Target, a tetratricopeptide repeat protein from Erysipelothrix aquatica: MNHFETEISQTRQLLESRAYNQAHHFVSQLIVQNPYAAIPQNLLAVVLDAMGDSELALIHFRIAWILEPQSRVVNYNLSLLDSHFRTKKYALTPADCAVEHTLSSVRLEKHGNVSIIVPIHRSPSLFNR

Starting antibody Fv: VH: QVQLVQSGGGVVQPRRSLRLSCAASGFTFSKHFMHWVRQAPGKGLEWVAVILPNSNYKYYADSVKGRFTVSRDNSKNTLYLQMNSLRAEDTSVYYCARGSIKVEYGGLLSLYLDTWGQGTLVTVSS VL: QPVLTQPPSASGSPGQRVTISCSGSSSNIEYGFVNWYQQLPGTAPKLLIYSNNKRPSGVPDRFSGSKSGTSASLAISGLQSEDEAVYYCAAADFTGPLRPVFGGGTKLTVL

Here is the predicted structure of the unmutated complex.
Amino acid sequence: MNHFETEISQTRQLLESRAYNQAHHFVSQLIVQNPYAAIPQNLLAVVLDAMGDSELALIHFRIAWILEPQSRVVNYNLSLLDSHFRTKKYALTPADCAVEHTLSSVRLEKHGNVSIIVPIHRSPSLFNR
Amino acid sequence: QVQLVQSGGGVVQPRRSLRLSCAASGFTFSKHFMHWVRQAPGKGLEWVAVILPNSNYKYYADSVKGRFTVSRDNSKNTLYLQMNSLRAEDTSVYYCARGSIKVEYGGLLSLYLDTWGQGTLVTVSS
Amino acid sequence: QPVLTQPPSASGSPGQRVTISCSGSSSNIEYGFVNWYQQLPGTAPKLLIYSNNKRPSGVPDRFSGSKSGTSASLAISGLQSEDEAVYYCAAADFTGPLRPVFGGGTKLTVL
């Protein structure tokens, strides 16, 4: 049973201290060691989003989902792409999935099996493709 | 050394069923994605299905969804494709293939089919 | 119909260098990795190149691959008559279930 509790805690500490390059390196090595595990891919997605690479982050969220389609954490993070939140805090553990988010104005955008909510009050923000 | 040996093909009438088998040897079968890819006569390669190594997760091309079922028996190192409600357009050589993953720079996964079976012809004809 | 686009044919004389192109998108080639498969007449496909430019054991170094942006290229130097085959590019499709998507294939004729 691989739970990655220590590695998740380390990743969280690095993210909180804004040590993004260190977080990226740490999680990249975790993926090398665990190529079929969903949790390392989810961690890398969160790190990449914090670094501003949201398009690449989405790819890694999708990889995590394919590796473990019923993961509560991964499904929660993908659902945040569909939400009207003022702030987003992606989950690293199941406990993080209980974190409340303040709604913001957004609209729905589809990316394969995932929908993203984008601002409702801006008429050109329609992503129904 | 790594080998995929296929069986189960043949000529079958439309709306009937057929099961293909793919026996694996020379590697740890239970650790690999396994794929089915088909090729209609004179045409290119078309991905059909994948089954993940340690799960019951299975994915299918839209053209076969609901009619084909991929399965594996890890105790027998064997991959199966159950093909129901066969149509003339399912006529193809069917290949099983071993999926492999390599972790590359930046943590991205390189996914490729490194070993292929010899192919099994399925002809759906009245 | 194919997500990856290849020319339908290519040709060269023995000893020459030929290249085969493969065009895709950000969701497969740019953010992913390109593989190449060789299919000799009457045989199963064989992995020729993986991870853009890596050769499996047993593949001669006259086969090389490259990637730039959403495009990839297979180069065959020192062309030999046994290189006459169909060549497929492939990549994972990250908009779906990590399935391989294939180009339409390029039939290489050695003159």
């Amino acid at each position: 049973m691989n739970h990655f509790e220590t590695e998740i805690s380390q990743t969280r500490q690095l993210l909180e201290s804004r040590a993004y390059n260190q977080a990226h390196h740490f999680v990249s090595q975790l993926i090398v060691q665990n190529p079929y595990a969903a949790i390392p891919q989810n961690l890398l997605a969160v790190v990449l989003d914090a670094m501003g690479d949201s398009e690449l982050a989405l790819i890694h969220f999708r990889i995590a989902w394919i590796l473990e389609p019923q993961s509560r954490v991964v499904n929660y993070n993908l659902s945040l792409l569909d939400s009207h939140f003022r702030t987003k805090k992606y989950a690293l553990t199941p406990a993080d999935c209980a974190v409340e988010h303040t709604l913001s104005s957004v609209r729905l955008e589809k990316h394969g099996n995932v929908s993203i909510i984008v601002p409702i009050h801006r008429s050109p923000s329609l992503f129904n493709r | 050394q790594v080998q995929l040996v296929q069986s189960g093909g043949g000529v079958v009438q439309p709306r009937r069923s057929l099961r293909l088998s793919c026996a694996a040897s020379g590697f740890t079968f239970s650790k690999h994605f396994m794929h089915w890819v088909r090729q209609a006569p004179g045409k290119g390669l078309e991905w059909v299905a994948v089954i993940l190594p340690n799960s019951n997760y299975k994915y299918y091309a839209d053209s076969v969804k609901g009619r084909f079922t991929v399965s594996r028996d890890n105790s027998k190192n064997t991959l199966y494709l159950q093909m129901n409600s066969l149509r003339a357009e399912d006529t193809s050589v069917y290949y099983c293939a071993r999926g492999s993953i390599k972790v590359e720079y930046g943590g991205l996964l390189s996914l490729y089919l490194d070993t292929w079976g010899q192919g099994t012809l399925v002809t759906v004809s009245s | 119909q194919p997500v990856l686009t290849q020319p339908p044919s290519a040709s060269g004389s023995p000893g020459q260098r030929v290249t085969i192109s493969c065009s895709g998108s950000s969701s497969n080639i740019e953010y992913g990795f390109v593989n190449w498969y060789q299919q000799l007449p009457g045989t199963a496909p064989k992995l020729l190149i993986y991870s853009n430019n890596k050769r499996p054991s047993g593949v001669p170094d006259r086969f090389s691959g490259s990637k730039s942006g959403t495009s990839a290229s297979l180069a065959i130097s020192g062309l030999q008559s046994e290189d006459e085959a169909v060549y497929y590019c492939a990549a994972a499709d990250f908009t779906g279930p990590l399935r391989p998507v294939f180009g339409g294939g390029t039939k290489l004729t050695v003159l």

The site was mostly helical, with hydrophobic target residues such as Leu56, Ile59, Ile63, Trp65 and Ile66 set among polar Gln41, Glu55, His60 and Arg62, and a loop supplying Pro35 and Tyr36. Antibody residues are labelled heavy or light and numbered sequentially along each chain. All structures and outcomes were computed, so every statement about binding is a prediction from a modelled interface, not a measurement.

The starting Fv served as the current lead, and the first variant changed heavy Gly107 to Ser in CDR-H3. Computed binding went down. Neither antibody could be placed reliably on the target, so there were no contacts to compare. Glycine allows tight turns and close approaches, and even a small side chain may have interfered.

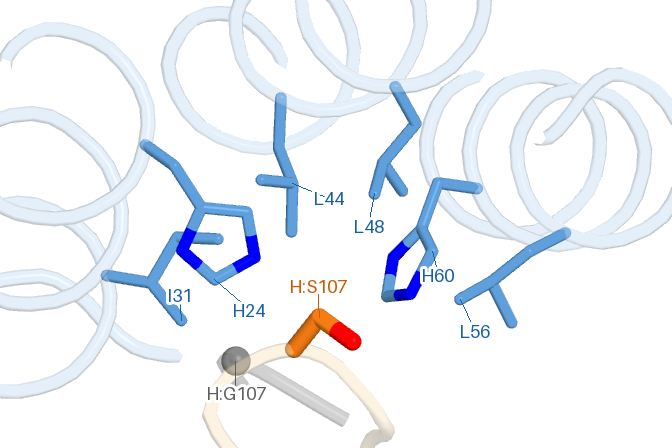
Heavy Gly107 to Ser, with the old residue in gray, the new in orange, and target residues including Ile31, Leu44 and His60 in blue. Throughout, dashed lines are the polar contacts of just the one model drawn; the text goes by what most predictions agree on, which may be fewer bonds.

Mutating the same heavy Gly107 to Glu also lowered predicted binding, and the pose stayed uncertain. Since a small neutral side chain and a long acidic one both fell short, the loss of glycine itself was the simplest suspect.

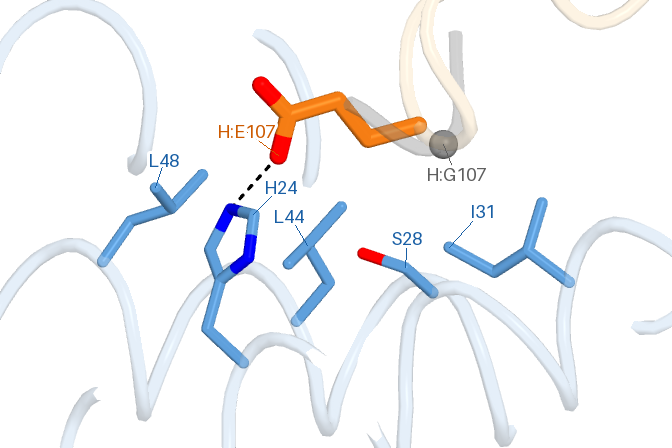
Heavy Gly107 to Glu, with target His24, Ser28, Ile31, Leu44 and Leu48.

A variant combining heavy Gly106 to Pro with heavy Leu109 to Asp was predicted to bind worse than the current lead. Proline restricts the backbone, while aspartate puts a charge where CDR-H3 had been hydrophobic. Either could have been responsible, and there was no dependable pose to consult.

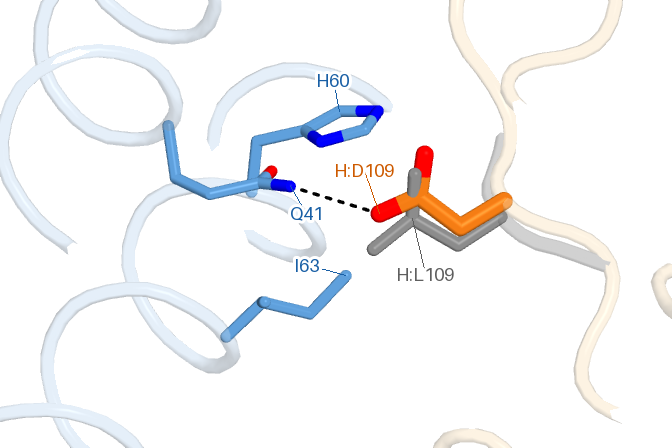
Heavy Leu109 to Asp near target Gln41, His60 and Ile63, with the old binder laid onto the new pose.

In CDR-L3, light Phe94 to Leu left computed binding about the same and was not kept. With the antibody still lacking a defined position, an aromatic ring and a smaller aliphatic side chain could not be told apart.

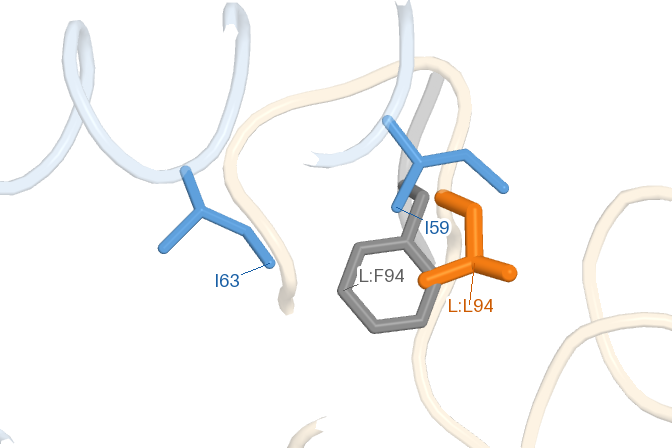
Light Phe94 to Leu, with target Ile59 and Ile63.

Changing heavy Ile101 to Arg made the antibody less likely to bind, by the model. A compact hydrophobic residue in CDR-H3 became long and positively charged. Such a group is costly to bury, though the placement was too uncertain to show whether that happened.

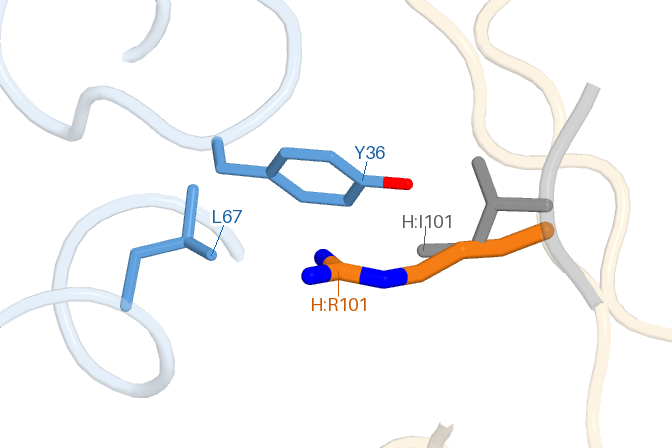
Heavy Ile101 to Arg near target Tyr36 and Leu67, with the old binder superposed on the new pose.

With heavy Leu108 to Phe, predicted binding was essentially unchanged, and leucine stayed. The mutation enlarged this CDR-H3 side chain while keeping it hydrophobic, but the extra surface did not settle the pose.

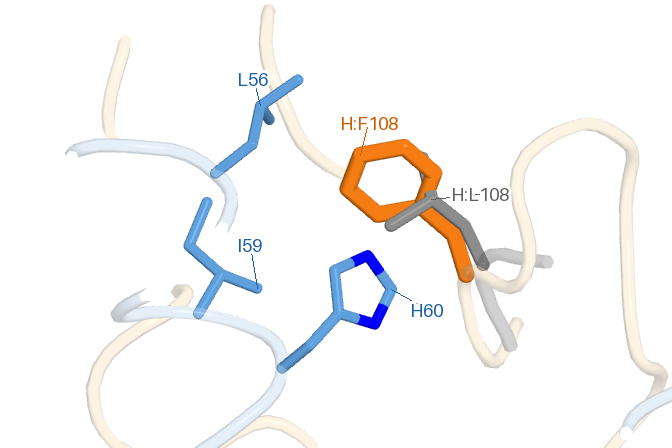
Heavy Leu108 to Phe, with target Leu56, Ile59 and His60.

Heavy Tyr59 to Ser, in CDR-H2, brought computed binding down. Removing the ring may have cost surface for meeting the target or supporting neighbouring loops, but there were no trustworthy contacts to test either idea.

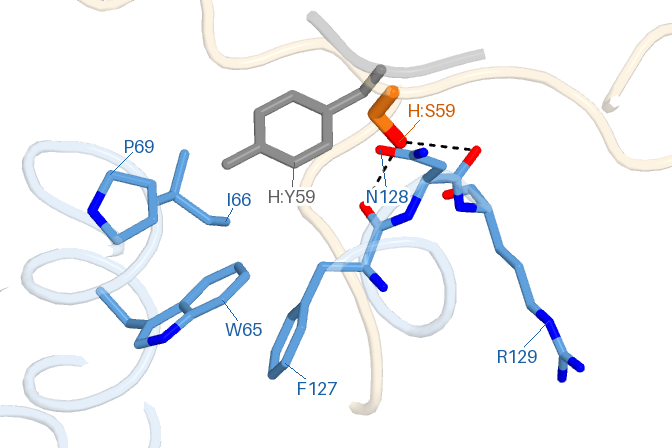
Heavy Tyr59 to Ser, with target residues including Trp65, Ile66 and Pro69.

The variant carrying light Pro100 to Trp was predicted to bind far better and became the current lead. The antibody now had a defined pose, yet the tryptophan made no consistent contact with the target, so contacts at this position did not explain the gain. Replacing proline with a bulky aromatic may have reshaped CDR-L3 or altered how the heavy and light domains sat together.

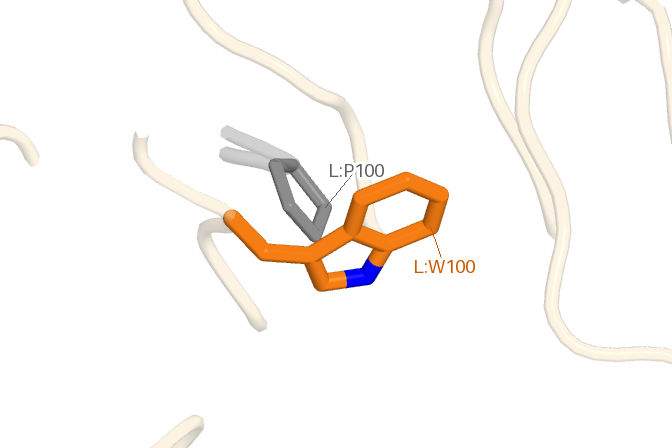
Light Pro100 to Trp, with no target residue close enough to be drawn.

On that background, heavy Leu109 to Glu sent computed binding sharply down. The leucine had rested against target Ile63, and with glutamate the antibody no longer had a reliable pose. A carboxylate gives up water and gains little beside an isoleucine, which probably explained the loss. The earlier variant with aspartate here fitted that reading, although it carried a second mutation.

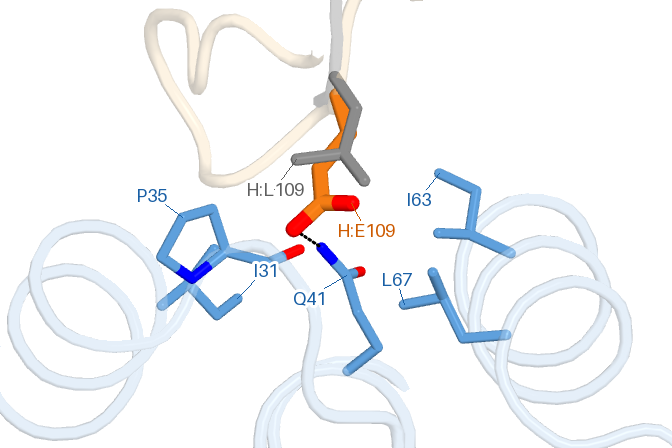
Heavy Leu109 to Glu, with target residues including Gln41, Ile63 and Leu67.

Heavy Val103 to Ile and light Thr95 to Ser were made together, and computed binding went up by a large margin, so both were carried forward. The valine had touched target Ile31, Val32 and Pro35, whereas the longer isoleucine lay against Pro35 and Tyr36, whose rings suit an aliphatic partner. The threonine had grazed target Arg62 and Phe127, and the serine only brushed Arg62.

The pose also moved. Heavy Phe33 left target Tyr36 for Ile66, heavy Leu109 reached Ile66 too, and heavy Tyr57 met target Trp65. Heavy Lys31 lost its backbone hydrogen bond to target Tyr36, and heavy Leu52 came away from target Leu67. Better coverage of the hydrophobic helix face may have supplied the gain, but neither mutation could be credited alone.

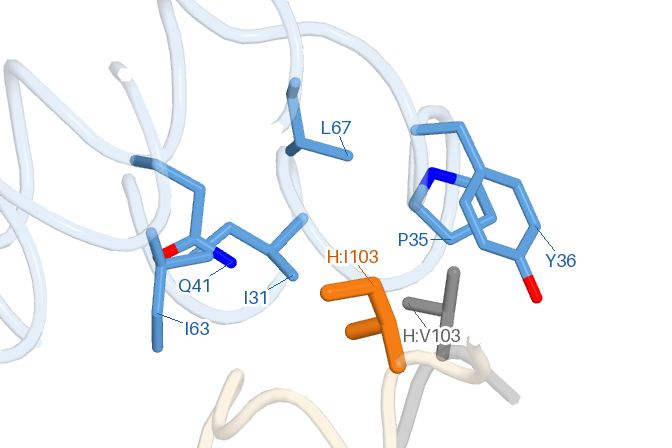
Heavy Val103 to Ile near target residues including Ile31, Pro35 and Tyr36, with the old binder laid onto the new pose.

Light Leu98 to Gly gave a variant much less likely to bind than the current lead, by the model. The leucine had lain against target Ile66, while glycine, in a shifted pose, only skimmed target Tyr36. Heavy Phe33 swung from Ile66 back to Tyr36, and heavy Tyr57 lost target Trp65 and Gln70, although light Phe94 picked up target Ile63. Glycine both removes a side chain and loosens the backbone, so CDR-L3 may have stopped holding the antibody in register.

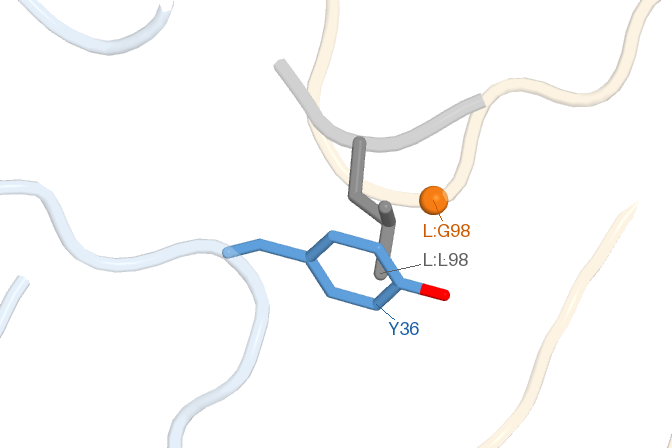
Light Leu98 to Gly near target Tyr36, with the old binder superposed on the new pose.

In CDR-L1, light Tyr31 to Phe made no appreciable difference to predicted binding, and tyrosine was retained. Both rings sat against target Glu55, Leu56 and Ile59, suggesting that the ring did the work and the hydroxyl added little.

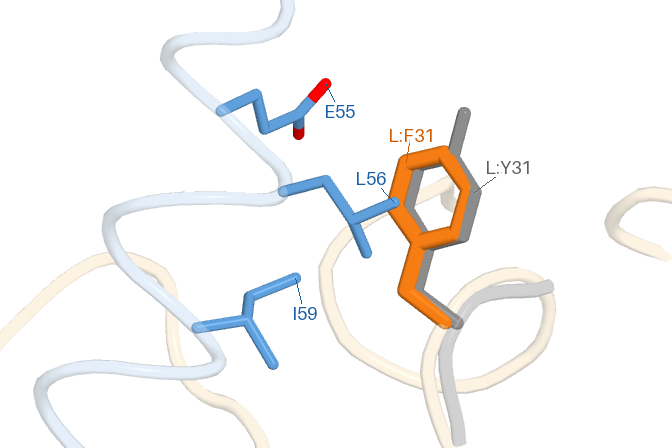
Light Tyr31 to Phe, with target Glu55, Leu56 and Ile59.

A variant pairing heavy Gly107 to Asp with light Ser26 to Thr was predicted to bind far worse. In the current lead, the glycine backbone hydrogen-bonded to target Gln41 and the serine to target Glu55, whereas the variant could not be placed with confidence. The earlier losses at heavy 107 pointed toward the aspartate, which may have disrupted the approach to Gln41. Threonine's extra methyl could also have mattered, and it was not tested separately.

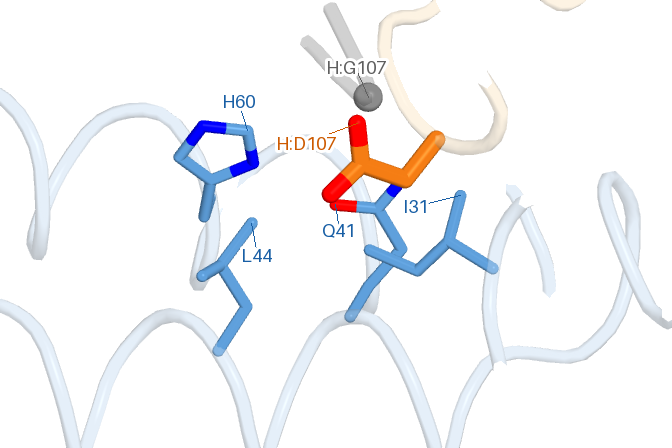
Heavy Gly107 to Asp near target Ile31, Gln41, Leu44 and His60, with the variant laid onto the earlier design's pose.

Mutating light Phe94 to Trp raised computed binding, and this variant became the current lead. Tryptophan kept the contacts with target Ile59, Arg62 and Ile66, along with the backbone hydrogen bond to Arg62, and extended to Ile63. The broader indole apparently covered this ridge of isoleucines more fully. The gain came even though heavy Tyr57 lost target Gln70, heavy Tyr59 lost target Trp65, and light Leu98 lost target Ile66. That last loss hinted that the leucine had mattered for more than its direct contact.

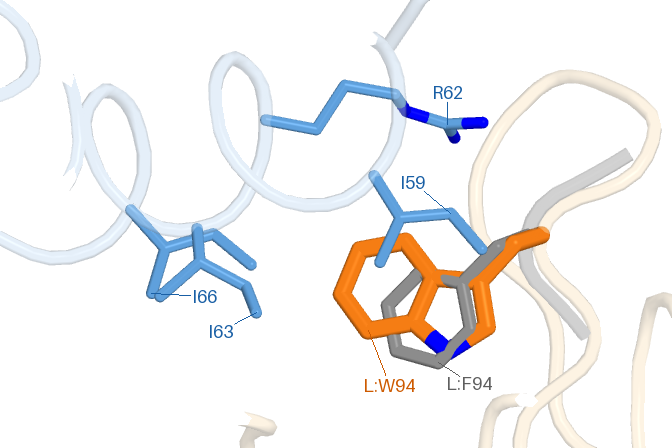
Light Phe94 to Trp near target Ile59, Arg62, Ile63 and Ile66, with the old binder laid onto the new pose.

With light Trp94 to Tyr, computed binding went down steeply. Tyrosine held on to target Ile59 and Arg62, including the backbone hydrogen bond, but no longer touched Ile63 or Ile66. Contacts gained by heavy Tyr57 with target Gln70, heavy Tyr59 with target Trp65, and heavy Ile101 with target Tyr36 did not compensate. A smaller ring with a polar tip probably suited the isoleucines poorly. Leucine had been neutral at this position, but only against phenylalanine and before there was a defined pose.

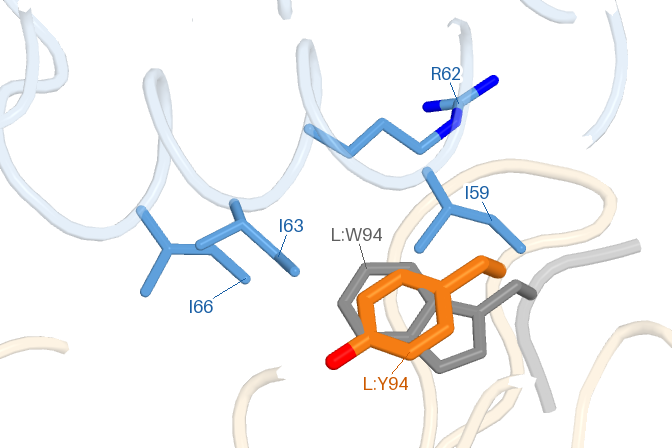
Light Trp94 to Tyr, with target Ile59, Arg62, Ile63 and Ile66.

The best design overall carried heavy Val103 to Ile, light Phe94 to Trp, light Thr95 to Ser and light Pro100 to Trp. It was predicted to bind far better than the starting Fv, with a confidently modelled interface.

Final Fv: VH: QVQLVQSGGGVVQPRRSLRLSCAASGFTFSKHFMHWVRQAPGKGLEWVAVILPNSNYKYYADSVKGRFTVSRDNSKNTLYLQMNSLRAEDTSVYYCARGSIKIEYGGLLSLYLDTWGQGTLVTVSS VL: QPVLTQPPSASGSPGQRVTISCSGSSSNIEYGFVNWYQQLPGTAPKLLIYSNNKRPSGVPDRFSGSKSGTSASLAISGLQSEDEAVYYCAAADWSGPLRWVFGGGTKLTVL

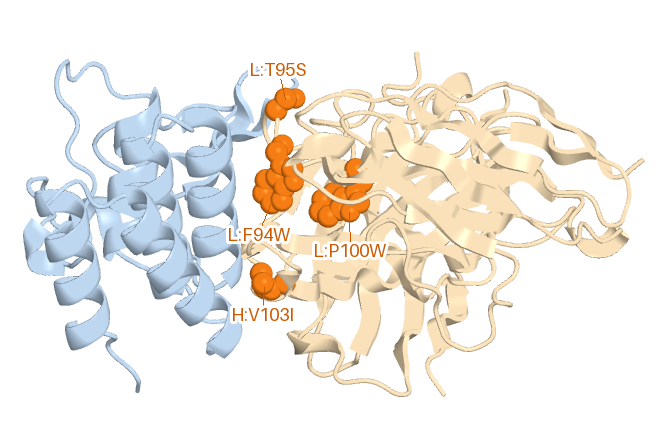
The whole final complex, with the target in pale blue, the binder in pale orange, and side chains that differ from the start as orange spheres.

Against this target, the predictions favored broad hydrophobic cover of the helix face bearing Ile59, Ile63 and Ile66, supplied by tryptophan at light 94, leucine at heavy 109 and phenylalanine at heavy 33. Around that core, heavy Ile103 met target Pro35 and Tyr36, heavy Tyr57 met target Trp65 and Pro69, and heavy Leu108 met target His60. Either tyrosine or phenylalanine served at light 31. Hydrogen bonds tied the backbones of light Trp94 and Gly96 to target Arg62, the backbone of heavy Gly107 to target Gln41, and light Ser26 to target Glu55.

The model also preferred tryptophan over proline at light 100 and leucine over glycine at light 98, possibly for the shape they gave CDR-L3. It disfavored every replacement tried for heavy Gly107, an acidic residue at heavy 109 and tyrosine at light 94, and, in the starting background, arginine at heavy 101 and serine at heavy 59.